The target is an oxidoreductase FAD/NAD(P)-binding domain-containing protein from Aphanomyces.

Target sequence: MLGPQGSFGYSGVGTISLSPSVAARPVKDIAMVAAGSGITPMLTLINAVMRGSVFDTTKLTLIYCNRSPAHVIAKSTLAPLHNMFPGRFRWLNVLSTDGGGGGEKKEADDEDVKPFVVGSRLTRAMLEANLPPPSDQVCVVFCGPPSFDEFVGVELRALGYPWVHQF

Starting nanobody, numbered sequentially along the chain: EVQLVESGGGLVQAGGSLRLSCAASGRTSSIKAMGWFRQAPGKERTFVARISLSDGSTYYADSVKGRFTISRDNAKNTVYLQMNSLKPEDTAIYYCAAEVYYGKTSFYAYWGQGTQVTVSS

Nothing here has been assayed; all structures and effects on binding are a model's predictions.

## Ser106Pro

Bearing the Ser106Pro substitution in CDR3, the binder is predicted to bind the target far less strongly. Ser106 packs against and hydrogen-bonds to target Arg157, and its backbone pairs with that of Val164 in a target strand. With proline, the model finds no reliable bound arrangement. Proline lacks an amide hydrogen and restricts the backbone, either of which could upset this pairing. The starting design remains the current lead.

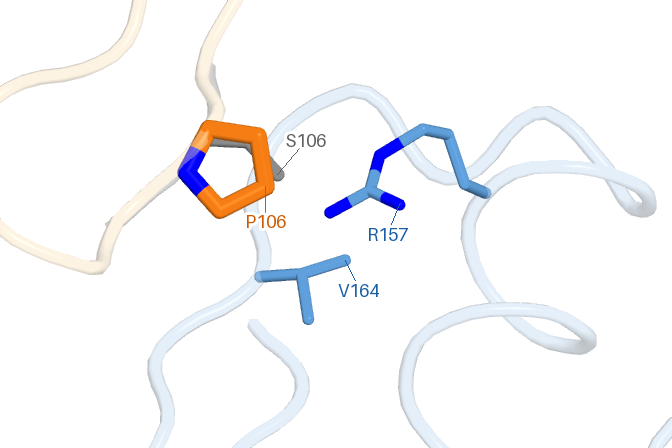
Ser106Pro beside target Arg157 and Val164, with the old side chain in gray, the new one in orange and target residues in blue. Each close-up shows one of several predicted models, with close polar atoms joined by dashes; the text counts only contacts that most of the models share.

## Gly103Lys

One would expect the Gly103Lys variant, compared with the current lead, to bind the target about as tightly. This CDR3 glycine only grazes target Gly6, and the lysine only grazes target His165. Elsewhere, binder Ser106 loses its hydrogen bond to target Arg157 and binder Phe107 leaves target Arg25, at no evident net cost. The substitution is not kept.

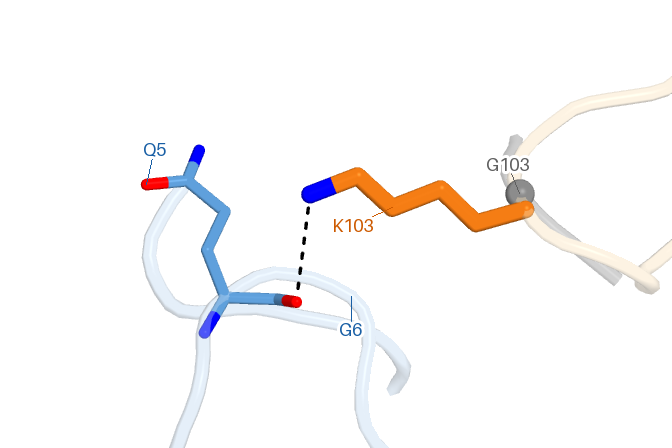
Gly103Lys with target Gln5 and Gly6.

## Glu99Arg and Phe107Tyr

In the model, pairing Glu99Arg with Phe107Tyr in CDR3 seems to diminish affinity greatly. Glu99 lies at the edge of contact with target Arg157, while Phe107 rests on target Leu18, Arg25 and Trp163. The variant cannot be placed on the target with confidence. Repulsion between the new arginine and Arg157 is plausible, but this variant cannot separate the two substitutions, and the pair is dropped.

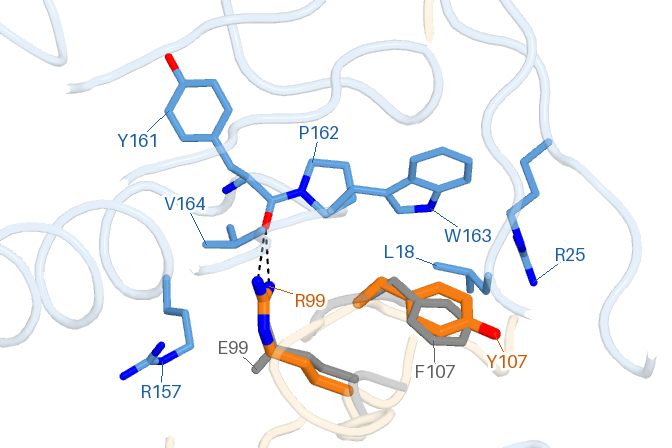
Glu99Arg and Phe107Tyr among target residues including Leu18, Arg25, Arg157 and Trp163.

## Gly103Ala and Tyr108Lys

Our model suggests that Gly103Ala with Tyr108Lys, both in CDR3, severely hinders recognition of the target. Gly103 makes little contact, whereas Tyr108 lies against target Pro162 and shares a backbone hydrogen bond with it. No dependable complex emerges for the variant. Aromatic rings pack well on proline, so losing the tyrosine may matter, though alanine could also strain the loop. Neither substitution is retained.

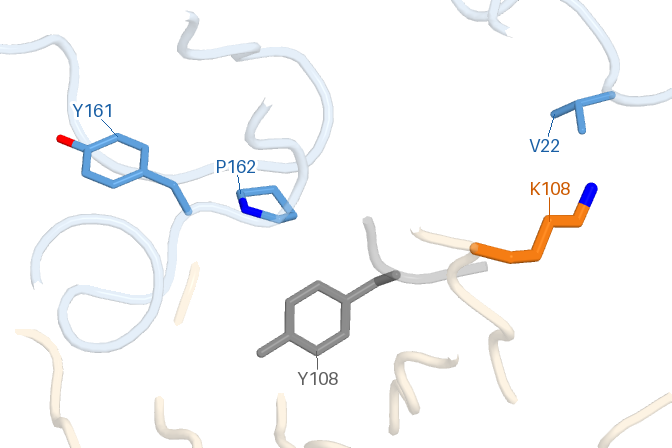
Tyr108Lys, with the variant laid onto the earlier design's pose, near target Val22, Tyr161 and Pro162.

## Thr105Ser

Here Thr105Ser, in CDR3, is examined. Predicted binding to the target is enhanced by it. Threonine and serine both pack against target Leu18 and His165 and hydrogen-bond to the histidine. Serine keeps the hydroxyl and sheds a methyl group, but the unchanged contacts do not explain the gain. This variant becomes the current lead.

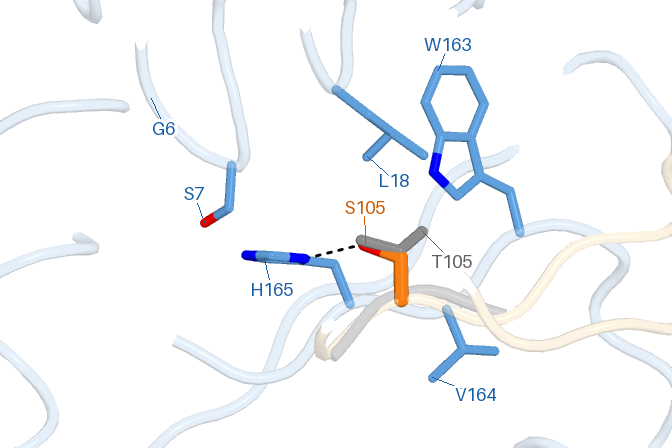
Thr105Ser with target Leu18, Trp163, Val164 and His165.

## Tyr102Asn

Change: Tyr102Asn, in CDR3. Modelled effect on the binder's hold on the target: about neutral. In the current lead, Tyr102 touches target Leu18 and Val22 and hydrogen-bonds to target Ser21; the shorter asparagine makes no lasting contact. Binder Ser105 also stops packing on target His165, binder Ser106 loses its hydrogen bond to target Arg157, and binder Phe107 trades target Arg25 for Val22. The tyrosine thus appears dispensable despite its contacts. The current lead stays as it is.

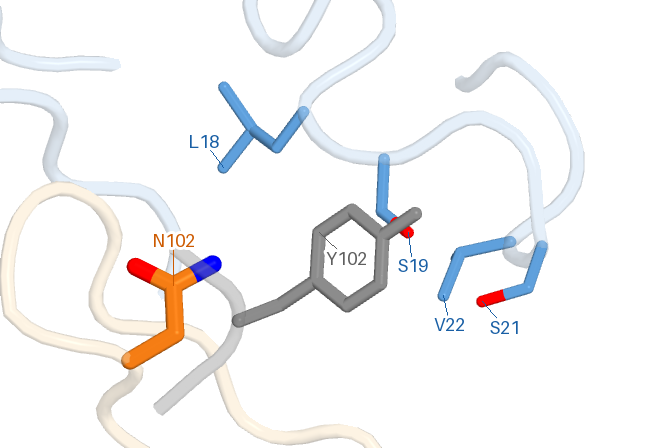
Tyr102Asn with target Leu18, Ser19, Ser21 and Val22.

## Glu99Leu and Phe107Leu

Bearing Glu99Leu and Phe107Leu, the binder is predicted to bind the target less strongly. Leu99 gives up the glutamate's marginal contact with target Arg157, while Leu107 still reaches target Leu18, Arg25 and Trp163. In CDR2, binder Tyr59 loses a hydrogen bond to target Glu128 and its packing on target Leu159. The missing charge, the missing ring or these more distant changes could each contribute. Both substitutions are discarded.

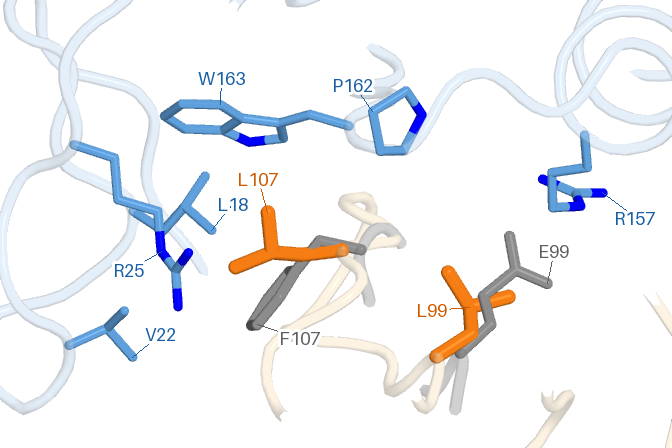
Glu99Leu and Phe107Leu among target residues including Leu18, Arg25, Arg157 and Trp163.

## Ser106Phe and Phe107Glu

One would expect the variant with Ser106Phe and Phe107Glu to bind much more weakly than the current lead. Phe106 packs against target Arg157 and Val164 and keeps the backbone pairing, but lacks the serine's hydrogen bond to Arg157. Glu107 forms a salt bridge with target Arg25 in place of the ring's packing on that residue, Leu18 and Trp163.

Target Arg157 gains a salt bridge to binder Glu99 and a hydrogen bond to binder Tyr101, but also sits near the like charge of binder Arg50. The new polar contacts may be poor compensation for the lost hydrophobic packing, although neither substitution is isolated. The pair is set aside.

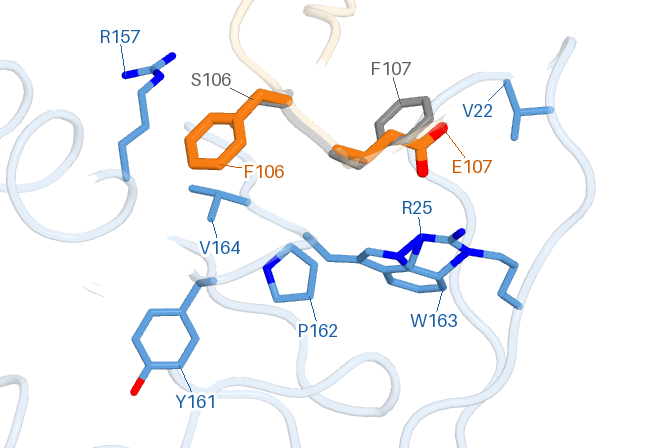
Ser106Phe and Phe107Glu with target Arg25, Arg157, Trp163 and Val164.

## Ser106Met

Ser106Met seems to diminish predicted affinity sharply. The serine hydrogen-bonds to target Arg157 and, through its backbone, to target Val164; with methionine the model settles on no trustworthy pose. Taken with the proline and phenylalanine variants, this suggests that the position suits a small, polar residue. Ser106 stays.

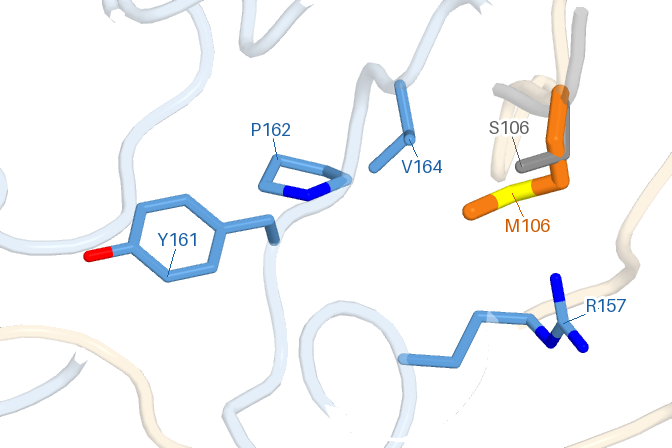
Ser106Met with target Arg157, Tyr161, Pro162 and Val164.

## Lys104His

Our model suggests that Lys104His, in CDR3, strongly hinders recognition of the target. Both residues pack against target Gln166 and share a backbone hydrogen bond with it, and binder Phe107 adds a contact with target Val22. These contacts do not account for the loss. Lysine's reach or positive charge may matter, since histidine is shorter and mostly neutral. The lysine is retained.

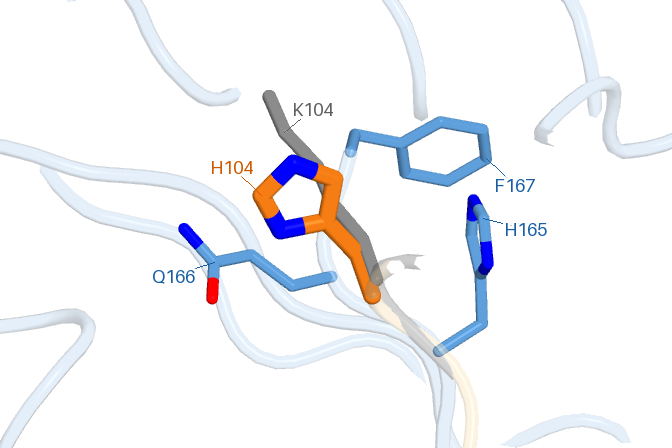
Lys104His with target His165, Gln166 and Phe167.

## Phe107Tyr

Here Phe107Tyr is examined alone, and computed binding is enhanced by it. The ring keeps target Leu18 and Trp163, exchanges target Arg25 for Ser19 and Val22, and gains a hydrogen bond to Ser19. Binder Arg50 also picks up target Ala158. Tyrosine probably suits this patch because it preserves aromatic packing while offering a hydroxyl to polar neighbours.

The result points to Glu99Arg as the liability in the earlier pair, though that variant still has Thr105. Tyr107 joins Ser105 in the current lead.

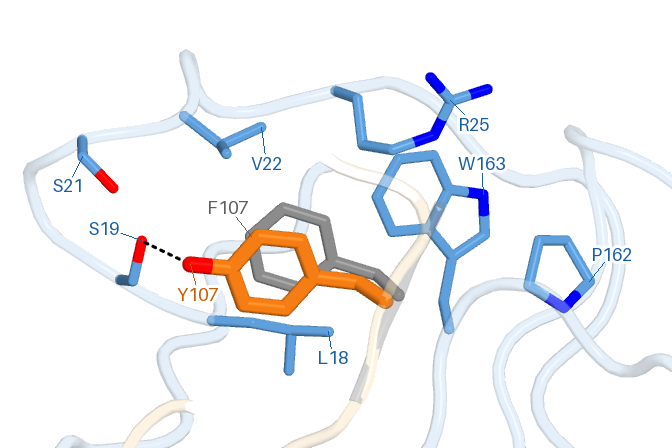
Phe107Tyr with target Leu18, Ser19, Val22, Arg25 and Trp163.

## Tyr107Lys

Change: Tyr107Lys. Predicted effect on the binder's hold on the target: far looser. The tyrosine covers target Leu18, Ser19, Val22 and Trp163 and hydrogen-bonds to Ser19, whereas the lysine variant has no well-defined placement. A flexible, charged chain is probably a poor match for this largely hydrophobic surface. The current lead keeps Tyr107.

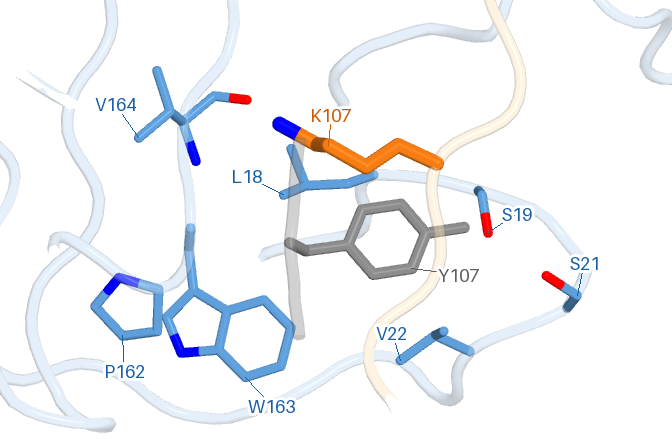
Tyr107Lys, with the variant laid onto the earlier design's pose, near target Leu18, Ser19, Val22 and Trp163.

## Ser105Gly

Bearing the Ser105Gly substitution, the binder is expected to bind the target much less strongly. Ser105 hydrogen-bonds to target His165, and with glycine the model is unsure how the binder sits. Serine and threonine both support a bound pose, so their hydroxyl may be important; glycine may also leave the loop too mobile. The substitution is not carried forward.

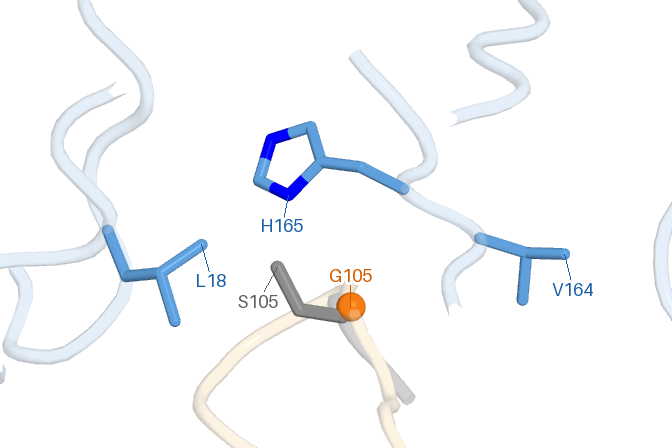
Ser105Gly with target Leu18, Val164 and His165.

## Tyr108Ser

One would expect the Tyr108Ser variant, compared with the current lead, to bind the target far more weakly. Tyr108 holds target Pro162 through packing and a backbone hydrogen bond. Serine makes no persistent contact, and the binder adopts a different pose. Since serine could in principle form the same backbone bond, the ring likely helps hold this stretch in place, which also fits the variant containing Tyr108Lys. Tyr108 stays.

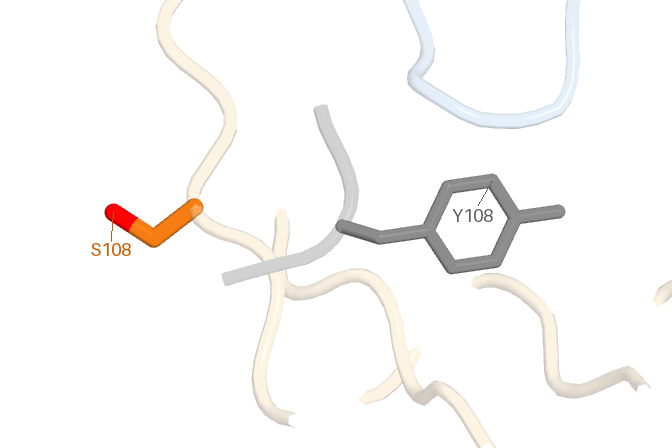
Tyr108Ser, with the earlier binder laid onto the variant's pose.

## Tyr59Asp and Glu99Gln

Together, Tyr59Asp in CDR2 and Glu99Gln in CDR3 seem to enhance modelled affinity. Tyr59 hydrogen-bonds to target Glu128 and packs against Ala158 and Leu159 in a target helix; aspartate keeps only Ala158. Gln99, like the glutamate, just brushes target Arg157.

Elsewhere, binder Glu44 gains a salt bridge to target Lys28, and binder Lys104 reaches target Phe142 and Glu150. Binder Arg45 loses its salt bridge to target Asp136, while binder Phe47 and Arg50 lose hydrogen bonds to the target backbone at Pro134 and Arg157, respectively. The benefit may come from this wider readjustment, and it cannot be assigned to either substitution. Both enter the current lead.

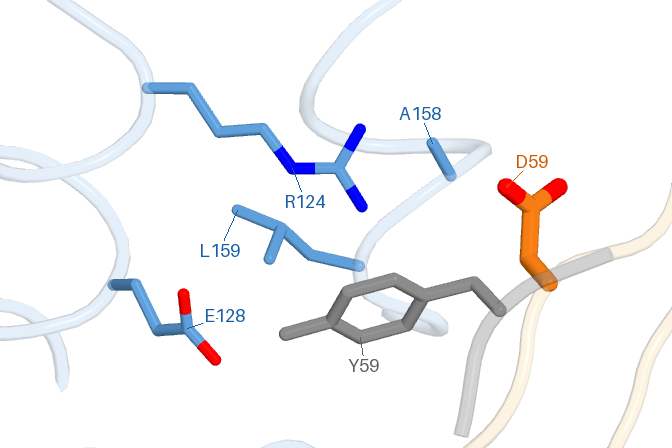
Tyr59Asp with target Arg124, Glu128, Ala158 and Leu159.

## Arg50Lys

Our model suggests that Arg50Lys, in CDR2, hinders recognition of the target. Both side chains are positive and both lie against target Arg157, so the contacts leave the difference unexplained. Arginine's flat guanidinium group can stack on another arginine, which lysine may be unable to mimic. Arg50 is retained.

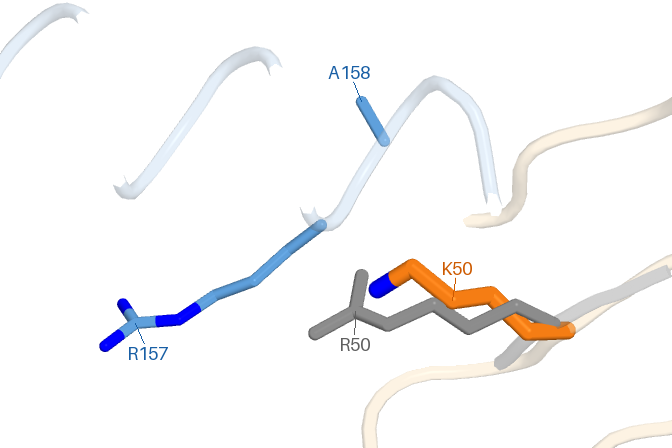
Arg50Lys with target Arg157 and Ala158.

## The resulting design

The best design overall carries Tyr59Asp, Glu99Gln, Thr105Ser and Phe107Tyr. It is predicted to bind far better than the starting nanobody, and its interface is modelled with confidence.

Final sequence: EVQLVESGGGLVQAGGSLRLSCAASGRTSSIKAMGWFRQAPGKERTFVARISLSDGSTDYADSVKGRFTISRDNAKNTVYLQMNSLKPEDTAIYYCAAQVYYGKSSYYAYWGQGTQVTVSS

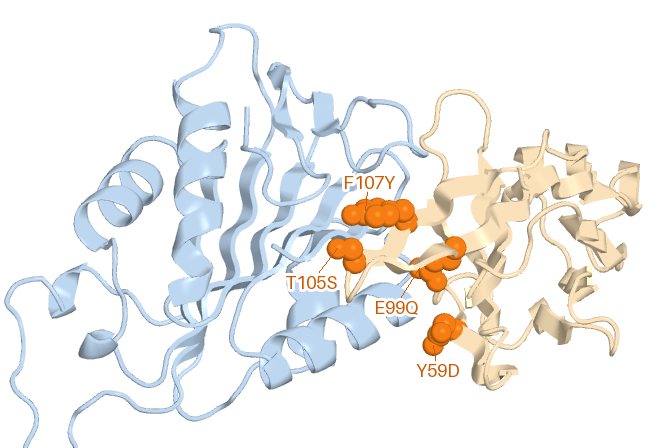
The whole final complex, with the target in pale blue, the binder in pale orange and side chains that differ from the start as orange spheres.

## What the target wants from a binder

The predictions favor a CDR3 whose residues 104 to 108 run along target Pro162 to Gln166. They prefer lysine to histidine at binder position 104, which ends up against target Phe142, Asp149, Glu150 and Gln166. Small hydroxyl-bearing residues suit positions 105 and 106, with serine the best of those tried. Tyrosine is favored at 107, against target Leu18, Val22 and Trp163, with a hydrogen bond that goes to target His165 in the final model. It is also favored at 108, over target Pro162.

Around this core, the predictions prefer arginine to lysine at binder position 50, and favor Asp59 and Gln99 as a pair. Framework Phe37, Glu44, Arg45, Phe47 and Trp111 also contact the target, but are untested. Binder positions 102 and 103 tolerate the single substitutions tried.

The predictions argue against proline or bulky residues at 106, glycine at 105, replacing the ring at 107 or 108 with a charged or small side chain, and probably arginine at 99, beside target Arg157.